User: The target is a MobA-like NTP transferase domain-containing protein from Actinomycetota, and the binder is a nanobody. Residues are numbered sequentially along each chain shown.
Target sequence: MKSRITAAIFAGGESSRFGSAKANALIDGEEFIVRIARNLNLMGVEEILVVGGPQGDAKKIGARFVEDEIAKSGPFGALLSALHVCGSDILLTMPCDVPFIDAHSCLEIANINSAFDVRVATSEPPSTPQWLCSAWRMSCISHLENSFSKGERAIHRAVVGLNVEFVELSTELLRNVNTIEEMDN
Starting nanobody: QVQLQESGGGLVQAGGSLRLSCAVSGSVFFIFQMGWYRQAPGKQREFVASISSGGGTSYRDSVKGRFTISRDNAKNTVYLQMNSLKPEDTAVYYCNAMDIDLDSPDYAYLYWGQGTQVTVSS

A model of the two together, with the target as the first chain:
Amino acid sequence: MKSRITAAIFAGGESSRFGSAKANALIDGEEFIVRIARNLNLMGVEEILVVGGPQGDAKKIGARFVEDEIAKSGPFGALLSALHVCGSDILLTMPCDVPFIDAHSCLEIANINSAFDVRVATSEPPSTPQWLCSAWRMSCISHLENSFSKGERAIHRAVVGLNVEFVELSTELLRNVNTIEEMDN
Amino acid sequence: QVQLQESGGGLVQAGGSLRLSCAVSGSVFFIFQMGWYRQAPGKQREFVASISSGGGTSYRDSVKGRFTISRDNAKNTVYLQMNSLKPEDTAVYYCNAMDIDLDSPDYAYLYWGQGTQVTVSS
């Protein structure tokens, strides 16, 4: 009845400009990746993956490192790498630049209705989907692989044809933090 | 400006039928998915039905077999045919639509309508 969840934190690729430095940036003395992992653990995921970036980030939080080798072509490739090693029914994905996400919000994202393949966090209206702050049912992997094999590299195009559900979260929970100056504000 | 307008709500006796409509107005790029949600007073908004651009449909279990979602792409309109209505179906019904620009990743928006009241009396 209750679905098992693996979480993946994306720490490399296009997010490297925001990723490695941001994953280790601090809010109240705590690194982004540590904050995100703490909330993922509080929600009760079966396992945390760290996809790409320095292997030390995975060790620091007791997570499994996943090489972004299969698809070194941005977030879509990282998503596929995580899906291929996911041992759970649902993969919950998180970019490393959302340090304000909390455990309740992670649960809300991961609570995919059985009628859907994907559940995507959106901001308050006007609602903007956060394609990397999302939950993916393992049944969607062959659709995504097929799209990738045909040359698609943008997640928003790859999900066309899947059943997508949206969950609205506050803009503050989904706030992307890009620089240390943004953290002071 | 993209706006969604629901219509077709009203009062109906249990066992009756209603057809809801939701028309998208304004300039859109690609409406990849449309759906219906509902909210009863004091309750959370819940999923009812969705339809993808390719015509694939999904339904909440409690409405399967009674409700049918359909889409008229020429009119940018989605419909919800509601049959065998029960008092438990009483709610404000909201439509939504996801508009994306397939050629530009900078435009992707989920729009919501203002809602239409459906009341099912016993």
Everything said here about structure and binding is a structure prediction model's reasonable guess, presumably, and not a measurement. First candidate: Ser58 to Gln, in CDR2. Better binder, worse binder, or equivalent?

Model: A far worse binder, by the prediction. Ser58 hydrogen-bonds to the backbone of the target's Ala115 and to the target's Asn163. With Gln the model finds no settled placement, so the new contacts can't be read. Gln is also polar, so its extra length is the likelier problem. Ser58 stays.

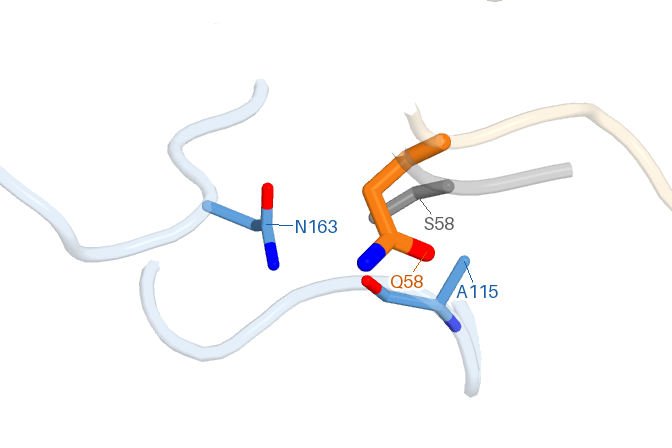
Ser58 to Gln, with the old side chain in gray, the new one in orange and the target's Ala115 and Asn163 in blue. Each close-up shows one of several predicted models, with close polar atoms joined by dashes; only those that persist from model to model count as bonds in the text.

User: Next, three CDR1 edits together: Phe30 to Tyr, Phe32 to Ile and Gln33 to Leu. Do they leave the binding affinity intact?

Model: No, predicted affinity drops. In the starting design, Phe30 touches the target's Val160, Phe32 lies against Val160, Val164 and Phe166, and Gln33 hydrogen-bonds to the backbone of Val164. The model can't place the triple variant reliably. Leu33 can't make a side-chain hydrogen bond, which may contribute, but nothing here separates the three edits. The starting design remains the best design so far.

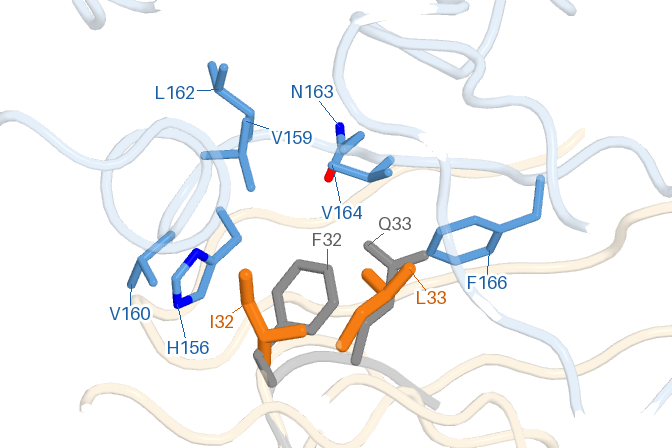
Gln33 to Leu and Phe32 to Ile, near the target's Val160, Asn163, Val164 and Phe166.

User: Now Leu102 to Phe, in CDR3. Does binding survive intact?

Model: No, it weakens greatly in the model. Leu102 rests against the target's Arg157 and hydrogen-bonds to it through its own backbone. The Phe variant has no dependable pose. Phe is greasy too, so its larger size may be what doesn't suit this spot. Leu102 stays.

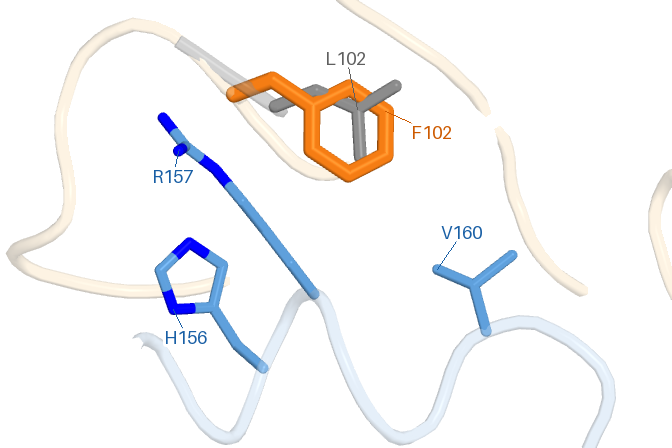
Leu102 to Phe, with the target's His156, Arg157 and Val160.

User: Met98 to Ile, also in CDR3. Would the nanobody bind better or worse?

Model: Neither; binding is predicted to be about the same. Met98 touches the target's Pro129 and Phe166, while Ile98 keeps only Phe166. Elsewhere, the binder's Phe32 gains contact with Val159 and its Leu110 loses Phe166. One greasy side chain has replaced another, which may be why little changes. Met98 is kept.

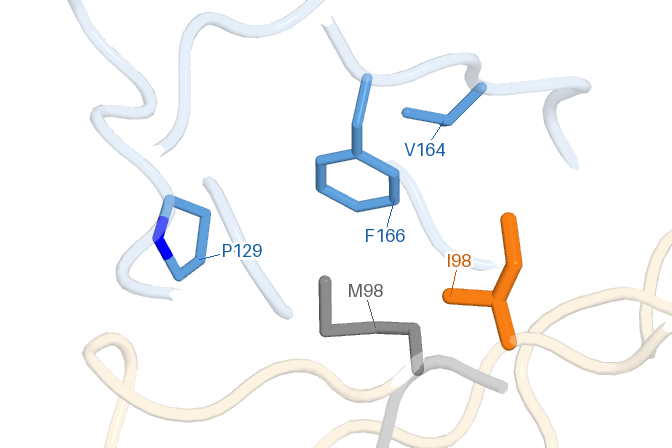
Met98 to Ile, beside the target's Pro129, Val164 and Phe166.

User: Back to Leu102, this time to Asp. How does that variant stack up against the best design so far?

Model: Far behind it, according to the prediction. A negative charge beside the target's Arg157 sounds attractive, yet the model loses its confidence in the pose. Asp gives up Leu's greasy surface, and that may cost more than the charge returns. Leu102 stays again.

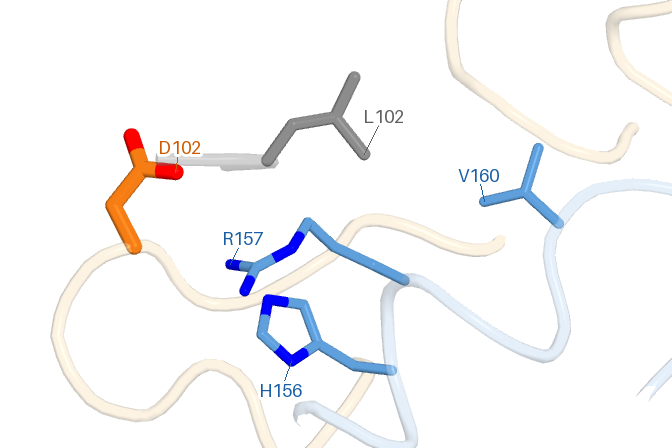
Leu102 to Asp, with the variant laid onto the earlier design's pose, near the target's His156, Arg157 and Val160.

User: Before I put this candidate on the order sheet: Ser53 to Trp in CDR2, with Ile100 to Leu and Leu102 to Ala in CDR3. Does it hurt binding?

Model: Yes, predicted binding suffers badly. Ser53 and Ile100 make only marginal contact in the starting design, with the target's Val160 and His156 respectively. Leu102 has the firmer hold, on Arg157. No reliable pose emerges for the variant. Shrinking Leu102 to Ala may contribute, but the three edits can't be told apart. None is carried forward.

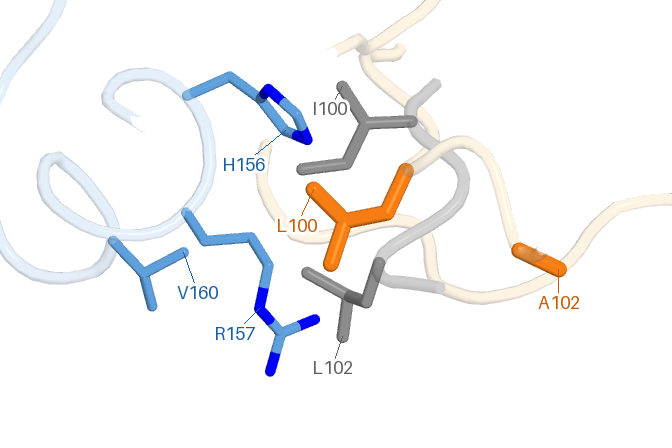
Ile100 to Leu and Leu102 to Ala, with the target's His156, Arg157 and Val160.

User: Evaluate Phe32 to Ile on its own: better binder, worse binder, or equivalent?

Model: Better binder, the model predicts. Phe32 touches the target's Val160, Val164 and Phe166; Ile32 touches Val159 and Val160 instead. The neighboring Gln33 gains a hydrogen bond to Asn163, while Leu110 loses Phe166. That extra polar contact may help, though the contacts don't settle the matter. Ile32 is carried forward into the best design so far.

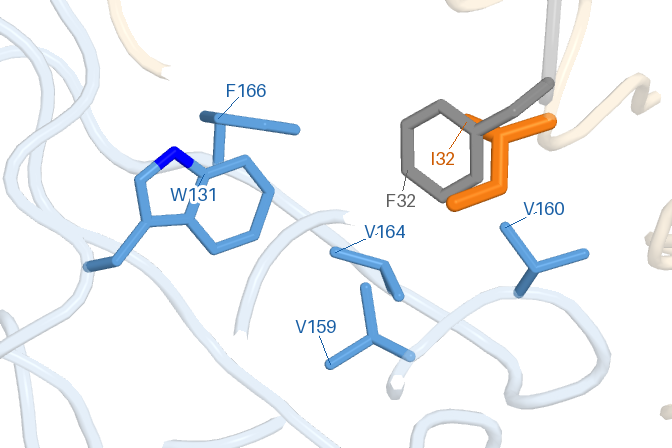
Phe32 to Ile, near the target's Val159, Val160, Val164 and Phe166.

User: With Ile32 in place, does Gln33 to Leu leave affinity intact?

Model: No, affinity is predicted to drop. Gln33 hydrogen-bonds to the target's Asn163 and to the backbone of Val164. Leu33 still touches Asn163 but makes neither hydrogen bond, a plausible reason for the loss. Gln33 stays.

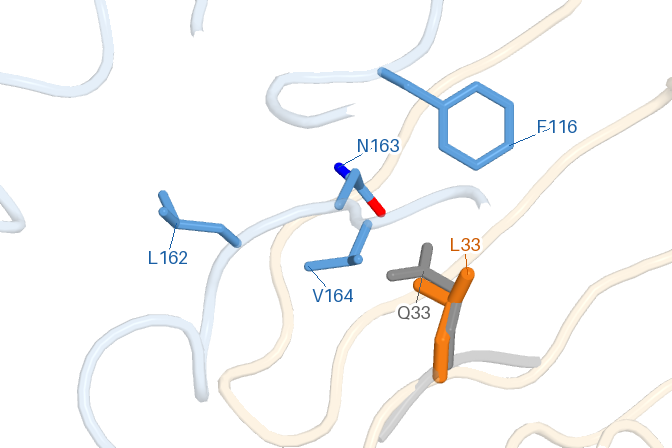
Gln33 to Leu, with the target's Phe116, Asn163 and Val164.

User: Now Phe30 to Tyr, Gln33 to Leu and Met98 to Arg together. Does binding survive?

Model: Yes, and it improves in the prediction. The pose shifts. Tyr30 still touches the target's Val160, Leu33 now meets Phe116, and Arg98 keeps contact with Phe166. Ile32 moves from Val159 and Val160 to Val164 and Phe166, and Ser52 gains Phe116. In the new pose Leu33 has a greasy partner, which may offset its lost hydrogen bonds. The same CDR1 residues with Met98 were predicted to be worse than the start, so Arg98 seems important to this combination. All three edits are carried forward.

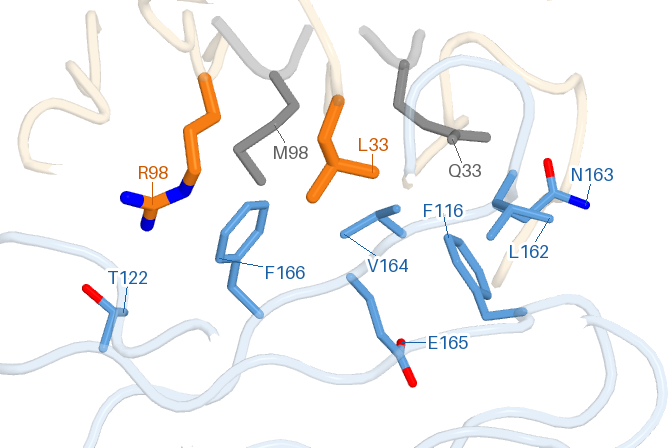
Gln33 to Leu and Met98 to Arg, near the target's Phe116, Asn163, Val164 and Phe166.

User: Tyr30 to Asn. Would it bind better or worse?

Model: Much worse, apparently, as modelled. Tyr30 lies against the target's Val160, and Asn30 holds no steady contact with the target. A small polar side chain is probably a poor substitute for an aromatic ring beside a valine. Tyr30 stays.

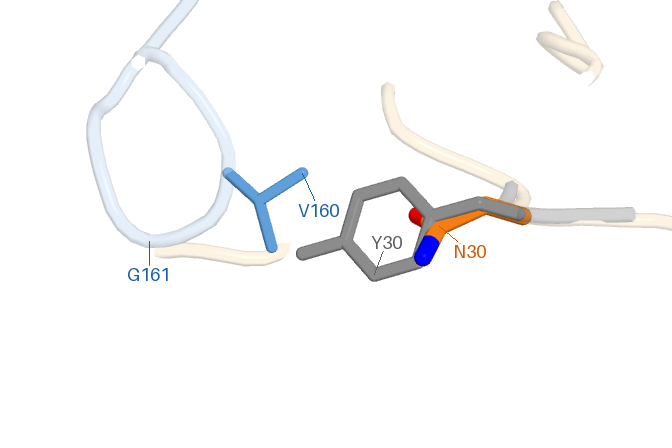
Tyr30 to Asn, beside the target's Val160 and Gly161.

User: Leu33 to Met, Arg98 to Tyr and Pro105 to Leu, all at once. How does that stack up against the best design so far?

Model: Far behind it, the model suggests. Before the edits, Leu33 touches the target's Phe116, Arg98 touches Phe166, and Pro105 touches His156 while its backbone hydrogen-bonds to Trp131. Afterwards the pose is too uncertain to interpret. The contacts don't say which edit is to blame, so all three original residues stay.

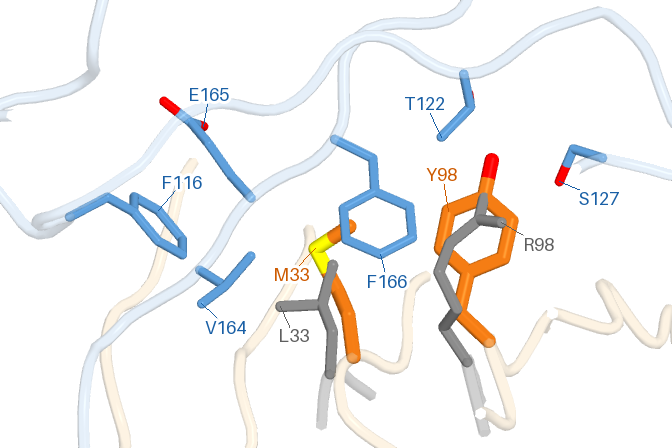
Arg98 to Tyr and Leu33 to Met, with the target's Phe116, Ser127 and Phe166.

User: Before this one goes on the order sheet: Ser52 to Tyr, in CDR2. Does it hurt binding to the target?

Model: Yes, predicted binding falls sharply. Ser52 touches the target's Phe116 and Asn163 and hydrogen-bonds to Asn163. Tyr52 yields no trustworthy pose. Tyr can also hydrogen-bond, so its bulk is the likelier fault. Ser52 stays.

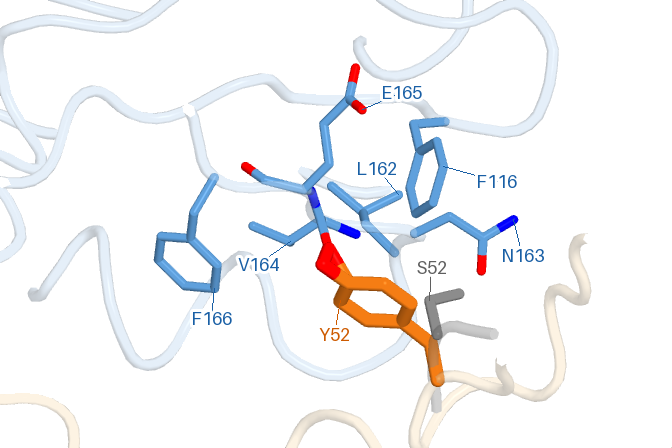
Ser52 to Tyr, near the target's Phe116 and Asn163.

User: Then a smaller swap there, Ser52 to Val. Better binder, worse binder, or equivalent?

Model: Far worse, in the model's estimate. Val52 touches the target's Gly161 and Asn163 but loses Phe116 and the hydrogen bond to Asn163. The backbone hydrogen bonds from Gly55 and Gly56 to Asn163 also vanish, as does Ser58's to Asn113. Val can't hydrogen-bond through its side chain, which probably matters here. Ser52 stays.

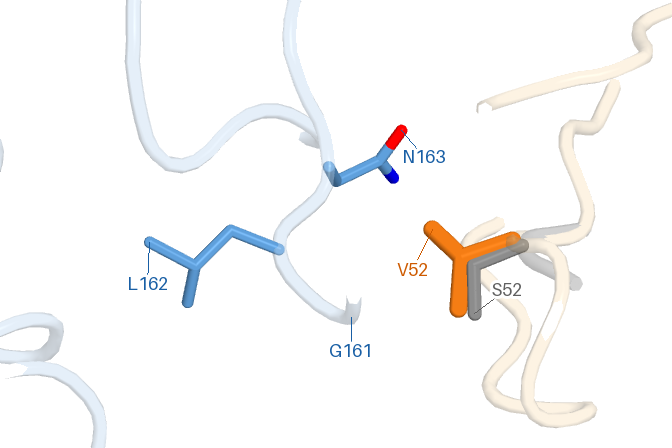
Ser52 to Val, with the old binder laid onto the new pose, beside the target's Gly161 and Asn163.

User: Ile100 to Leu, now by itself. Does it leave affinity intact?

Model: No, affinity is predicted to increase. Ile100 touches the target's Trp131; Leu100 keeps that contact and adds His156. The two side chains are equally greasy but differently shaped, so the added contact is a reasonable explanation. Leu100 joins the best design so far.

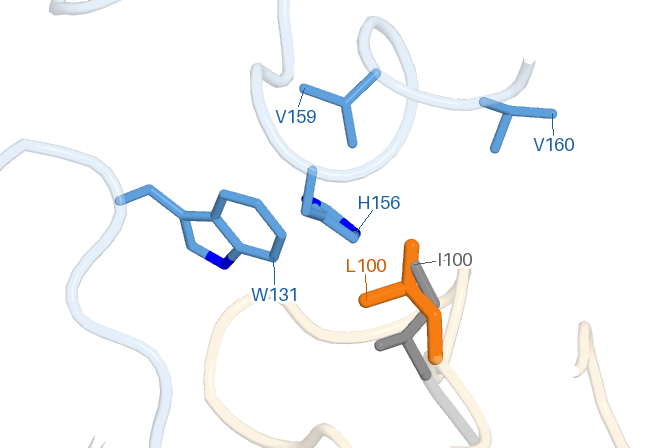
Ile100 to Leu, with the target's Trp131 and His156.

User: Tyr30 to Thr. Does binding survive that?

Model: No, it weakens severely in the prediction. Thr30 has no lasting contact with the target, whereas Tyr30 touches Val160. Leu102 picks up Val160 instead, but that evidently doesn't compensate. As with Asn, the missing aromatic ring is the likely reason. Tyr30 stays.

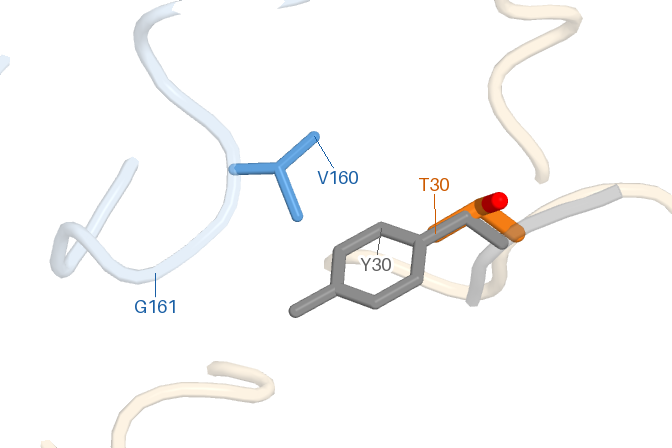
Tyr30 to Thr, near the target's Val160 and Gly161.

User: Gly56 to Ala, in CDR2. Better or worse?

Model: Neither; it should be similar, by the prediction. The backbone hydrogen bonds from Gly55 and Gly56 to the target's Asn163 disappear, but Ala56 touches Ala115, Phe116 and Asn163. Those gains may roughly balance the losses. Gly56 is kept.

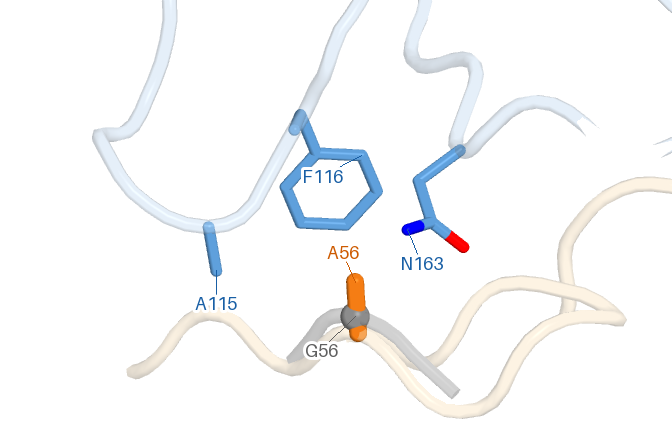
Gly56 to Ala, with the target's Ala115, Phe116 and Asn163.

User: And Arg98 to Met, in the current design. How does it compare with the best design so far?

Model: Far behind it, as predicted. Arg98 hydrogen-bonds to the target's Ser127 and touches Phe166. Met98 touches both residues but makes no hydrogen bond, and Ser58's new contact with Phe116 doesn't make up the difference. The lost polar link is the likeliest reason. Arg98 stays.

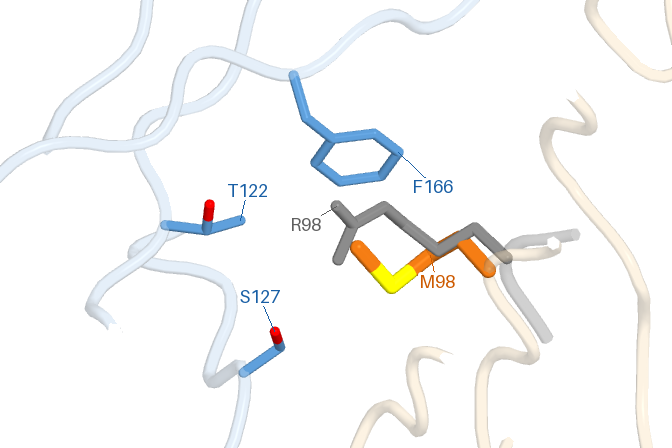
Arg98 to Met, beside the target's Ser127 and Phe166.

User: So which design comes out on top?

Model: The one carrying Phe30 to Tyr, Phe32 to Ile, Gln33 to Leu, Met98 to Arg and Ile100 to Leu. It is predicted to bind far better than the start, with a confidently modelled interface.
Final design: QVQLQESGGGLVQAGGSLRLSCAVSGSVFYIILMGWYRQAPGKQREFVASISSGGGTSYRDSVKGRFTISRDNAKNTVYLQMNSLKPEDTAVYYCNARDLDLDSPDYAYLYWGQGTQVTVSS

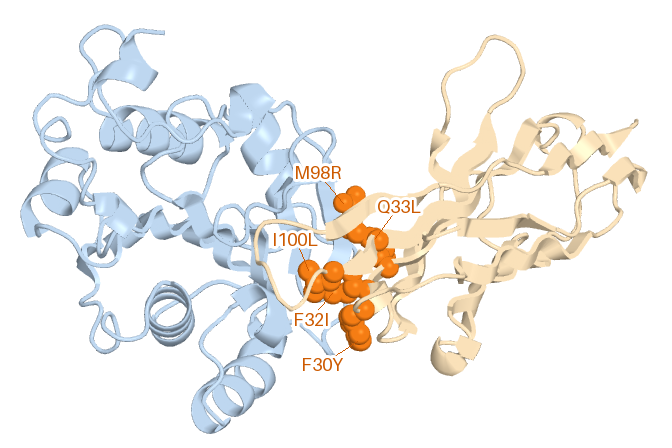
The whole final complex, with the target in pale blue, the binder in pale orange and the side chains that differ from the start as orange spheres.

User: What does this target want from a binder, then?

Model: The predictions favor a greasy CDR1. Position 30 needs an aromatic side chain against the target's Val160; Asn and Thr both fail there, while Phe and Tyr were never compared alone. Ile suits position 32, facing Val164 and Phe166. Position 33 depends on its surroundings: Gln is favored in the earlier pose, while Leu works alongside Tyr30 and Arg98, against Phe116.

In CDR2, keep Ser52 small and able to hydrogen-bond to Asn163, since both Tyr and Val cost a great deal. Ser58 should also stay small and polar, while Gly56 tolerates Ala.

In CDR3, Arg98 pairs a hydrogen bond to Ser127 with contact on Phe166, and Met is no substitute in the final setting. Leu100 reaches Trp131 and His156. Leu102, against Arg157, is best left alone: Phe and Asp both fail, and Ala fails in company with other edits. Pro105, which meets His156 and Trp131, was changed only within a failed group, so its own importance remains open.

Above all, avoid bulk at positions 52 and 58, small polar residues at 30, and a negative charge at 102. Judge edits at 33 and 98 together with their neighbors.